Sequence changes in an antibody Fv modelled against KhpA

The starting design was an antibody Fv directed at the RNA-binding protein KhpA. All structures and outcomes here were computed rather than measured, with each mutation judged from the predicted interface.

Target sequence: MDLLTFIVRELVTKPDEVSVKETNKGNTVIFELSVAPEDTGKIIGKNGKRAQAIRSIMKAKYAKSGKRVVVDILG

Starting design: VH: QVQLVQSGAEVKKPGASVKVSCKASGYTFTDGAMHWVRQAPGQGLEWVGWINPKNGGAFYAQKFRGRVTMTRDTSISTAYMELSRLRSDDTAVYYCARLATVDDQKPRSYWGRGTLVTVSS VL: QAVLTQPPSVSGAPGQRVTISCTGSSSKFGEDEIVHWYQQLPGTAPKLLIYGDDIRASGVPDRFSGSKSGTSASLAITGLQAEDEADYYCQSADISDRGEVFGGGTQLTVL

Backbone model:
């Protein structure tokens, strides 16, 4: 289980509806995150602060590799 | 080839409802969110909401809650947006779209051609 | 949730460089936030132009580029051409519960 999926499954009410699509394009890794609609607010958090924290964790994982990390919350 | 084919233009009176359809082809319909975005004449893009076609759950912009319902029929790969209690300021082109996504390792978006809904007395 | 502010219009002569800004009203565009850009040609549906701050969408010429710094994202167009005359929208990658997903749009005029 990848790190993003692990983190998000612990935050949501419907962990079986969490999906992550990973794409590597040049020096960028792109994670397309999908959750159940009722869990969207839990992932974004007030003023987007939880989404910020999730992105910071993923960025820290790739810090030594020098890759740019994109986490896209598709809804 | 991905296509989103929308239903035809509608003319409605204030207080009525409209239901716009969006038939998807060229990809697996349940693989991502279907968004609805409207654009009043001469105005910018306004996000209405999205539906998860896999389970039918939807999330609406606060402005439209209580007036909009998004549904889908997976057997015909079709999403629907219904807007009720129409007002003249609901006059707009309504798009279904797969917004920014990565398809076959290439960033893309897919949009319907839009459905003009005119609300007039 | 953050409001995405764009200039209502920008203009440039053919061959010149123009930039279009997209500014969040909070810390939304910190190091971890991302922005997408769309082009809408007259009479058509929008299309994705830039994904994730700086990745060009399929088929987009390299004279289009994106960047993000601090609370601001920027779309740059070099070698401006007549066919670039369009409306340009930034989009937050995070879904807003207030529906503030898109910036207000910028009309680019090529002189």
């Amino acid at each position: 289980m990848d790190l993003l999926t692990f983190i998000v499954r612990e935050l949501v009410t419907k962990p079986d509806e969490v999906s992550v699509k990973e794409t590597n394009k040049g020096n960028t890794v792109i994670f397309e995150l999908s959750v159940a609609p009722e869990d969207t607010g839990k992932i974004i958090g007030k003023n987007g602060k939880r989404a910020q924290a999730i992105r910071s964790i993923m960025k820290a994982k790739y810090a030594k590799s020098g890759k740019r990390v994109v986490v896209d919350i598709l809804g | 080839q991905v296509q989103l084919v929308q239903s035809g233009a509608e003319v409605k009176k204030p207080g009525a409802s409209v239901k716009v359809s969006c038939k998807a082809s060229g990809y697996t319909f349940t693989d991502g969110a279907m968004h609805w975005v409207r654009q009043a004449p001469g105005q910018g893009l306004e996000w209405v909401g999205w539906i998860n076609p896999k389970n039918g759950g939807a999330f609406y912009a606060q402005k439209f809650r209580g007036r909009v319902t998004m549904t889908r029929d997976t057997s015909i790969s079709t999403a629907y947006m219904e807007l009720s209690r129409l007002r003249s300021d609901d006059t707009a082109v309504y798009y279904c779209a797969r917004l920014a996504t990565v398809d076959d390792q290439k960033p893309r978006s897919y949009w319907g051609r839009g459905t003009l809904v005119t609300v007039s007395s | 949730q953050a409001v995405l502010t764009q200039p209502p219009s920008v203009s440039g002569a053919p061959g010149q460089r123009v930039t279009i800004s997209c500014t969040g009203s909070s810390s939304k565009f910190g190091e971890d936030e991302i922005v997408h850009w769309y082009q809408q040609l007259p009479g058509t549906a929008p299309k994705l132009l830039i994904y994730g701050d700086d990745i060009r969408a399929s088929g987009v010429p390299d004279r289009f580029s994106g960047s993000k710094s601090g609370t601001s994202a920027s779309l740059a167009i070099t070698g401006l051409q007549a066919e670039d005359e369009a409306d340009y929208y930034c989009q937050s990658a995070d879904i807003s519960d207030r529906g503030e997903v898109f910036g207000g749009g910028t009309q680019l005029t090529v002189l």

Binder residues carry H: for the heavy chain or L: for the light chain, and target residues have no prefix. Numbering runs sequentially along each chain, not by an antibody scheme.

In the starting model, CDR-H3 lay against the target's strands, where H:V102 made backbone hydrogen bonds to K21 and E32 and rested against T23 and I30. CDR-H2 covered P37 and reached E17. The light chain met a run of basic residues, with salt bridges from L:D32 to K59, from L:E33 to R55, and from both L:D53 and L:D54 to R68. Nearby, L:I34 sat against V70 and D72, while L:H36 and the framework residue L:Y51 hydrogen-bonded to D72. This design was the first template, meaning the best design so far, from which a variant was made and against which it was compared.

1. L:G30->N put a side chain on a CDR-L1 glycine that had no consistent contact with the target. The variant was predicted to bind worse and could not be placed reliably on KhpA, so the glycine stayed. The contacts did not explain this, although the loop may have needed a backbone shape that glycine adopts more easily.

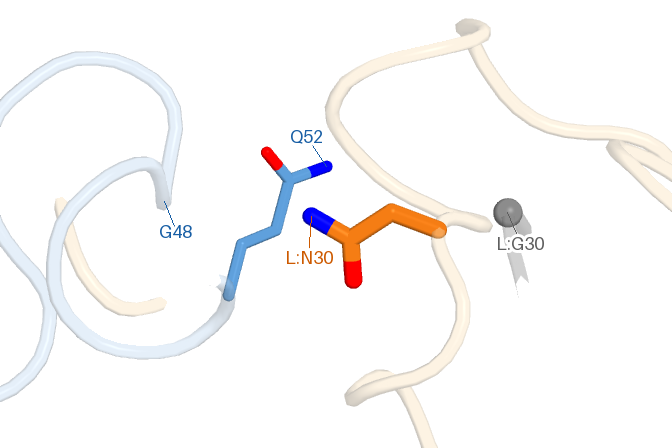
L:G30->N is shown with the variant laid onto the earlier design's pose, the old side chain in gray, the new one in orange, and target residues G48 and Q52 in blue. Only one of the repeated predictions is pictured each time, with dashes for its possible hydrogen bonds; the text goes by what most predictions agree on, which may be fewer bonds.

2. In CDR-L2, L:D54->Q exchanged an aspartate that formed a salt bridge with R68 for a longer, neutral amide. Predicted binding was worse, and the template was kept. No dependable pose emerged, but the likely cost was the lost charge: glutamine can hydrogen-bond to arginine, yet cannot form an ion pair with it.

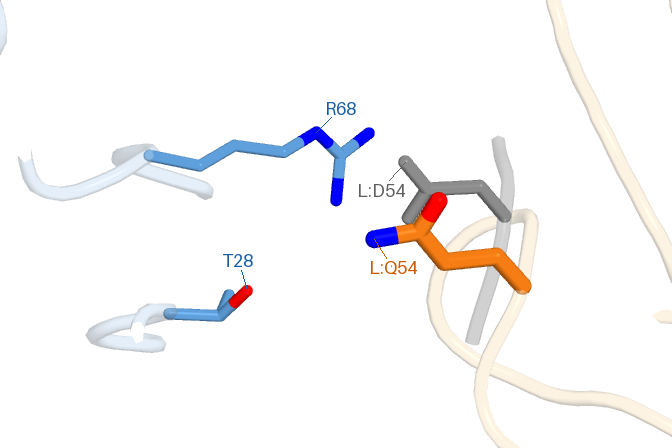
L:D54->Q is shown with target residues T28 and R68.

3. H:A100->L enlarged a CDR-H3 alanine that only grazed D72. This variant was also predicted to bind worse and was set aside. Its placement was uncertain, so the leucine's contacts were unknown. A branched hydrocarbon may have been too bulky here, and it would be a poor neighbour for the target's carboxylate.

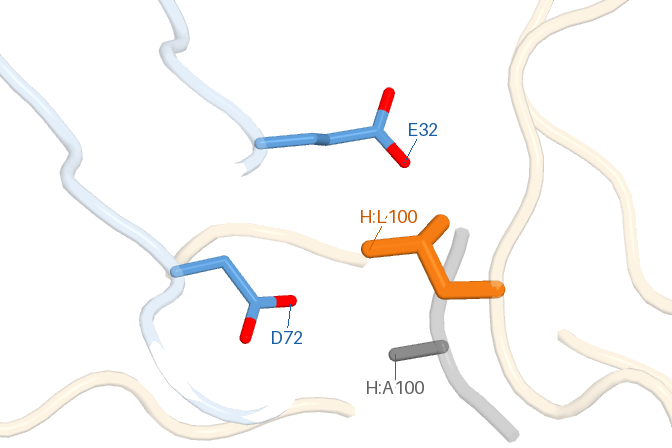
H:A100->L appears beside target residues E32 and D72.

4. L:A93->I changed a CDR-L3 alanine that made no lasting contact with KhpA. The variant was predicted to bind better and became the template. The isoleucine rested against I44 on a target helix, and L:R98 gained contact with I44 too. The larger side chain probably reached a hydrophobic surface that alanine had been too short to cover, shielding it from water.

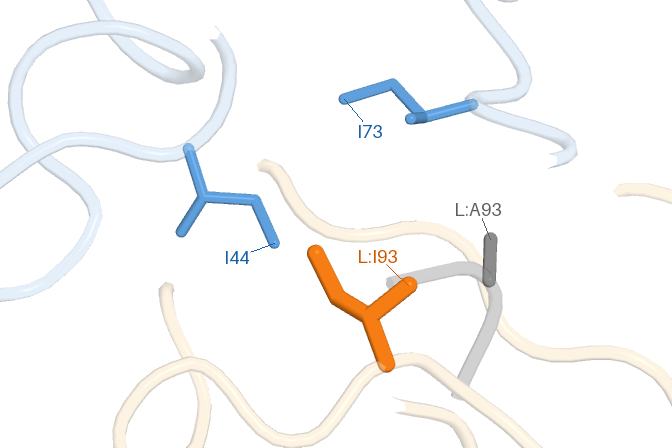
L:A93->I is shown with target residues I44 and I73, with the old binder laid onto the new pose.

5. L:H36->S shortened a CDR-L1 histidine that, in the new template, made only light contact with D72. The prediction was for worse binding, so histidine was retained. Serine had no consistent target contact, and the heavy chain lost the H:W50 contact with P37 as well as the hydrogen bonds from H:T101 and H:V102 to E32. These losses on the other chain suggested that the histidine helped set how the whole Fv sat, despite its modest direct contact.

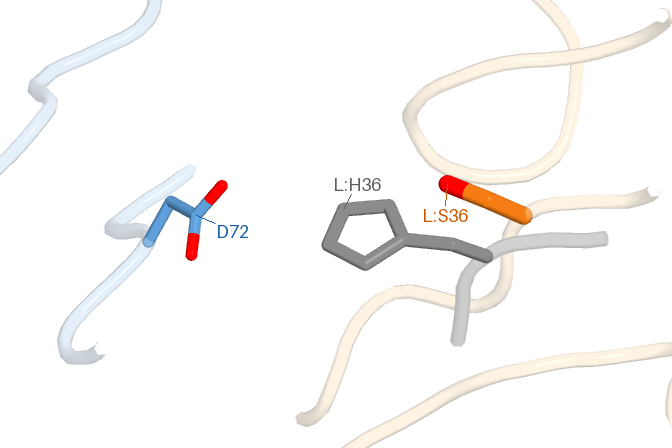
L:H36->S is shown next to target residue D72.

6. H:A100->W placed an indole at the CDR-H3 alanine that brushed D72. The variant was predicted to bind far worse and was dropped. It gave no trustworthy pose. Together with the leucine result, this pointed to a tight space, since the larger replacement carried the larger penalty.

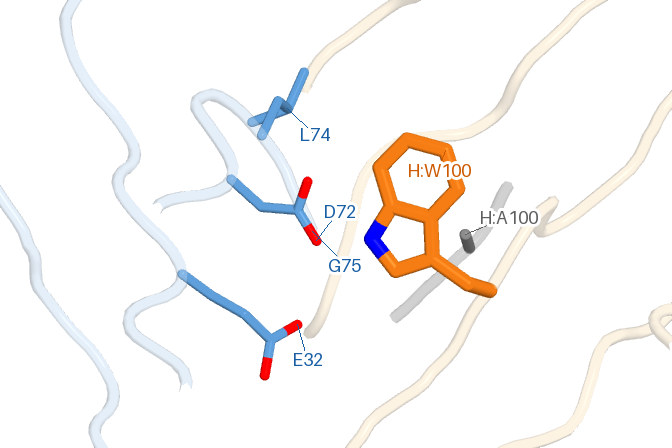
H:A100->W is drawn with target residues E32, D72, L74 and G75.

7. L:I34->M replaced the CDR-L1 isoleucine lying against V70 and D72 with an unbranched side chain of similar size. Modelled binding was far worse, and the template stood. The complex was too uncertain to show the methionine's contacts. Isoleucine branches close to the backbone and is fairly rigid, which may have suited the target's strand better than a flexible chain.

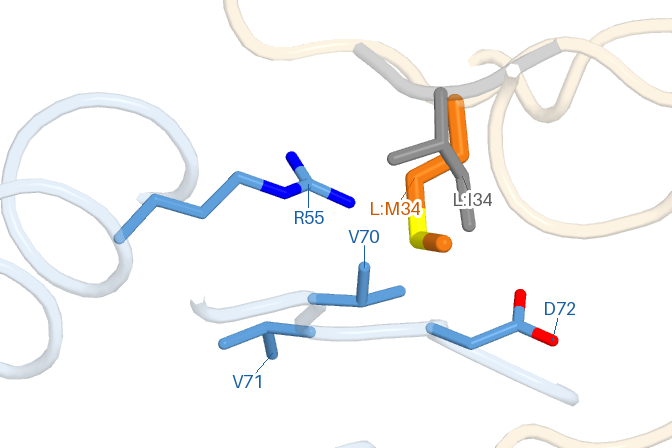
L:I34->M is shown with target residues R55, V70, V71 and D72, with the variant laid onto the earlier design's pose.

8. L:R98->A cut back a CDR-L3 arginine that leaned on G41 and I44. This variant was predicted to bind better, and the mutation was carried forward alongside L:I93. The alanine only skimmed T40, G41 and I44, while H:N55 gained packing against E17. A long, charged side chain may have been awkward so close to an uncharged stretch of helix, and trimming it perhaps let the Fv settle more comfortably.

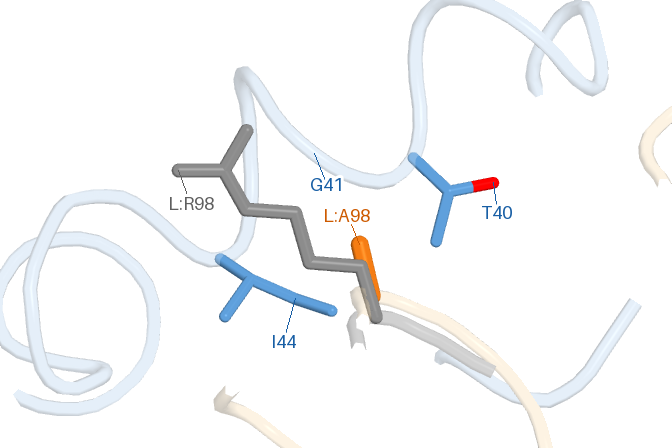
L:R98->A appears with target residues T40, G41 and I44.

9. L:E33->K reversed the charge of the CDR-L1 glutamate that formed a salt bridge with R55. The result was far worse predicted binding, and the mutation was discarded. The lysine lay close to the positive R55, and the pose shifted. Backbone hydrogen bonds to R68 appeared from L:G30, L:E31 and L:K33, while L:K28 came near another like charge, K59. CDR-H3 lost the bonds from H:T101 to E32 and H:V102 to K21, along with the H:Q105 contact on T23. Turning an attraction into a repulsion probably drove this rearrangement.

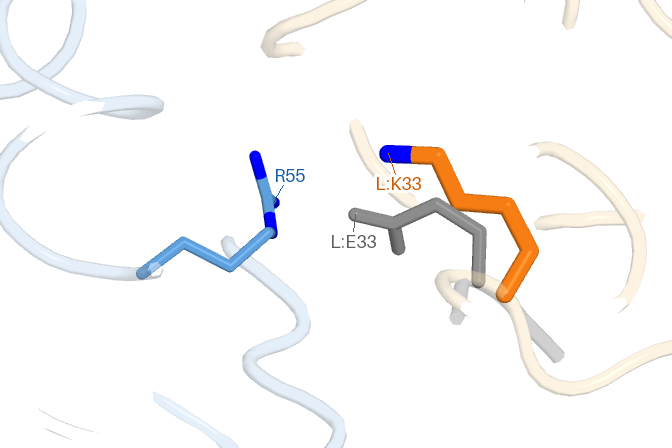
L:E33->K is shown with target residue R55, with the old binder laid onto the new pose.

10. L:E33->F swapped the same glutamate, the partner of R55, for an uncharged aromatic ring. It too was predicted to bind far worse, leaving glutamate in place. The phenylalanine made only glancing contact with R55. Aromatic rings can stack against arginine, but that did not appear to compensate here. With both a neutral and a positive replacement faring badly, the salt bridge itself seemed to matter.

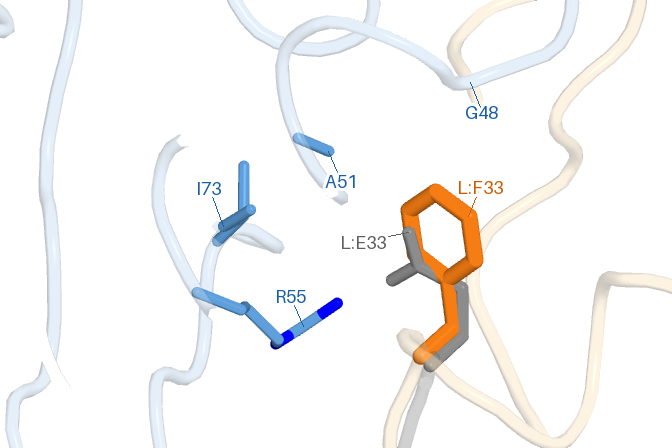
L:E33->F is drawn among target residues G48, A51, R55 and I73.

11. In CDR-H2, H:G57->Y added a large ring at a glycine that just reached P37. Predicted binding fell far below the template's, so the glycine was kept. No clear binding arrangement was found. The tyrosine may have crowded the target around P37, or the loop may have depended on glycine's backbone freedom.

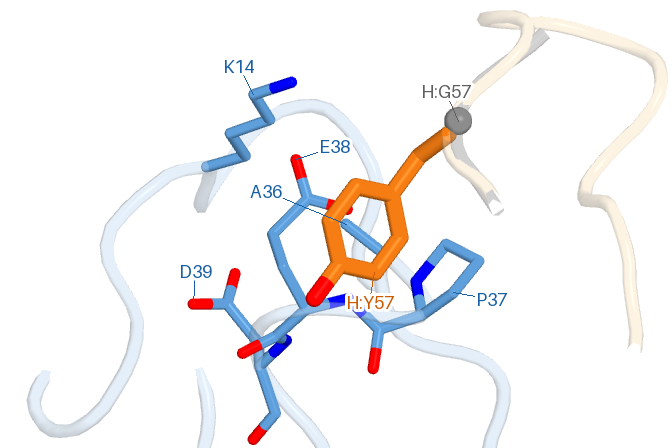
H:G57->Y is shown with target residues K14, A36, P37, E38 and D39, with the variant laid onto the earlier design's pose.

12. L:G52->W altered the CDR-L2 glycine that made a backbone hydrogen bond to R68. The variant was predicted to bind far worse and was not kept. Its pose was unresolved, so the reason could only be inferred. Where the binder's backbone came close enough to bond to the target, there was probably no room for an indole.

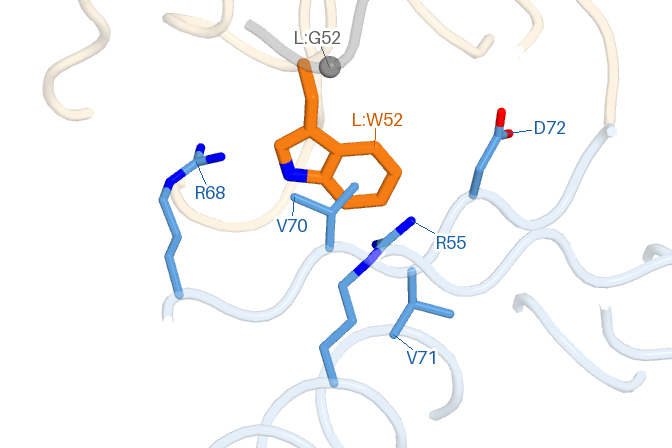
L:G52->W appears with target residues R55, R68, V70, V71 and D72.

13. L:A98->Y put an aromatic side chain at the CDR-L3 alanine that lightly touched T40, G41 and I44. Binding was predicted to be far worse, and alanine remained. The variant could not be positioned with any certainty. Alanine had now ranked above both arginine and tyrosine, which suggested that this spot facing the helix suited a small residue.

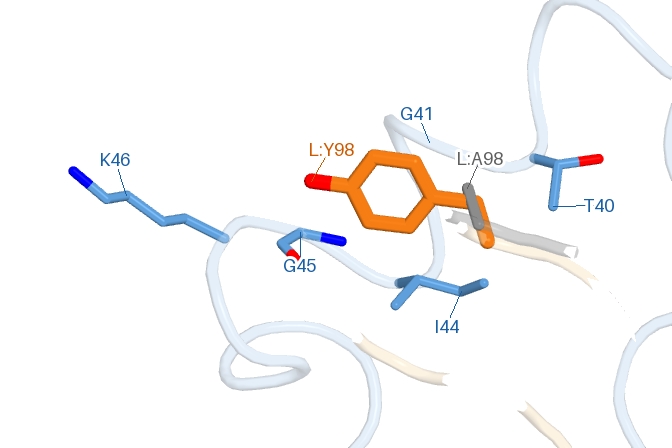
L:A98->Y is shown with target residues T40, G41, I44, G45 and K46.

14. L:I34->L replaced the isoleucine resting on V70 and D72 with its isomer, moving the branch one carbon outward. The variant was predicted to bind far worse, so the template was unchanged. There was no reliable pose to inspect. Since leucine and methionine are both hydrophobic and close to isoleucine in size, the preference probably came from shape, whether in fitting the target or in supporting CDR-L1.

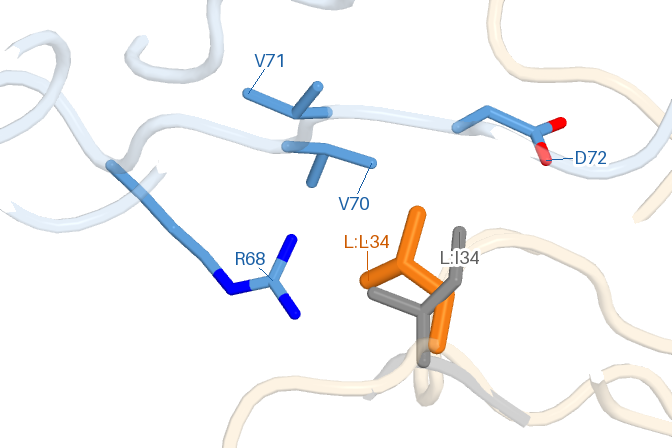
L:I34->L is shown with target residues R68, V70, V71 and D72, with the variant laid onto the earlier design's pose.

15. L:E100->K reversed the charge of a CDR-L3 glutamate in slight contact with L74 and G75, at the target's C-terminal end. Predicted binding was better, and this variant became the template. The lysine hydrogen-bonded to the backbone of I73, although the H:N55 packing on E17 and the H:T101 bond to E32 were lost. Lysine can donate a hydrogen bond to a backbone carbonyl, which a charged glutamate cannot, and its positive charge may also have suited the nearby chain terminus.

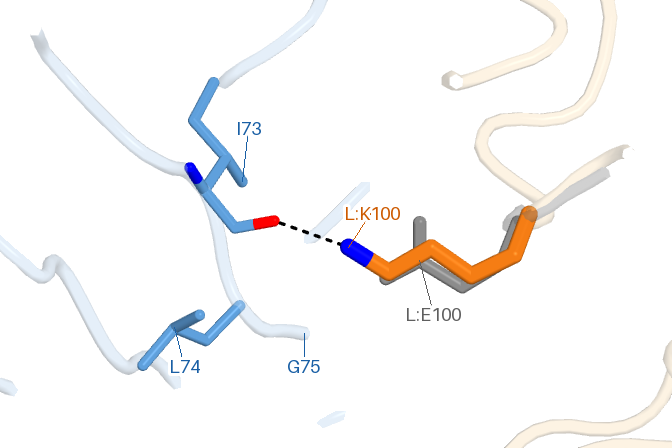
L:E100->K is drawn with target residues I73, L74 and G75.

16. H:D103->N neutralized a CDR-H3 aspartate that lay just within reach of K21. Predicted binding was essentially unchanged, and the template was kept. Asparagine made the same marginal contact with K21, suggesting that the negative charge had contributed little.

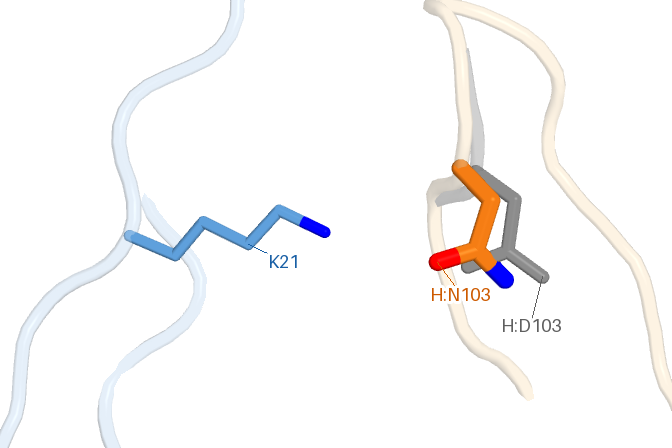
H:D103->N is shown beside target residue K21.

The best design overall was variant 15, which combined L:A93->I, L:R98->A and L:E100->K, all in CDR-L3. It was predicted to bind far better than the starting design, and its interface was modelled with confidence.

Final design: VH: QVQLVQSGAEVKKPGASVKVSCKASGYTFTDGAMHWVRQAPGQGLEWVGWINPKNGGAFYAQKFRGRVTMTRDTSISTAYMELSRLRSDDTAVYYCARLATVDDQKPRSYWGRGTLVTVSS VL: QAVLTQPPSVSGAPGQRVTISCTGSSSKFGEDEIVHWYQQLPGTAPKLLIYGDDIRASGVPDRFSGSKSGTSASLAITGLQAEDEADYYCQSIDISDAGKVFGGGTQLTVL

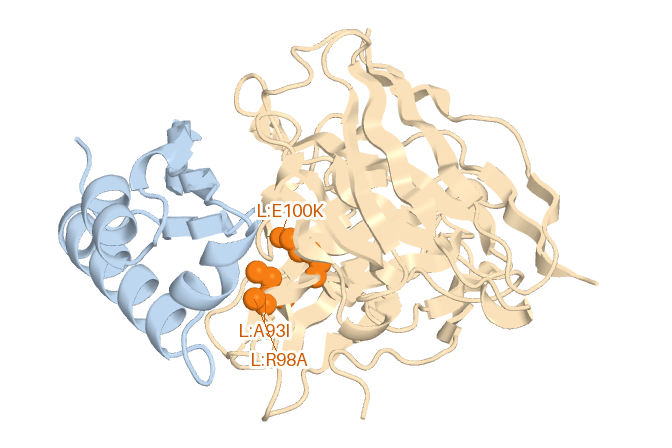
The whole final complex is shown with the target in pale blue, the binder in pale orange, and the side chains that differ from the start as orange spheres.

Taken together, the predictions favored a binder that met KhpA's basic residues with acidic ones, notably glutamate at L:33 for R55 and aspartate at L:54 for R68. They also favored isoleucine at L:34 against V70 and D72, and histidine over serine at L:36. In CDR-L3 they preferred a hydrophobic side chain at L:93 long enough to reach I44 and I73, a small one at L:98 beside T40, and a lysine at L:100 to bond with the backbone of I73.

Other parts of the final interface were never varied, so their importance rested on the modelled contacts alone. H:V102 and H:Q105 held the target's strands through backbone hydrogen bonds and packing, H:W50 and H:F59 covered P37, and L:Y51 and L:I55 lay against I30. L:I95 added to the cover over I44, and L:D32 and L:D53 paired with K59 and R68, respectively.

The predictions disfavored removing the acids at L:33 and L:54, reshaping L:I34 even conservatively, and adding bulk at H:A100, L:A98 or the glycines L:G30, L:G52 and H:G57. At those last five positions, they favored keeping the residue small.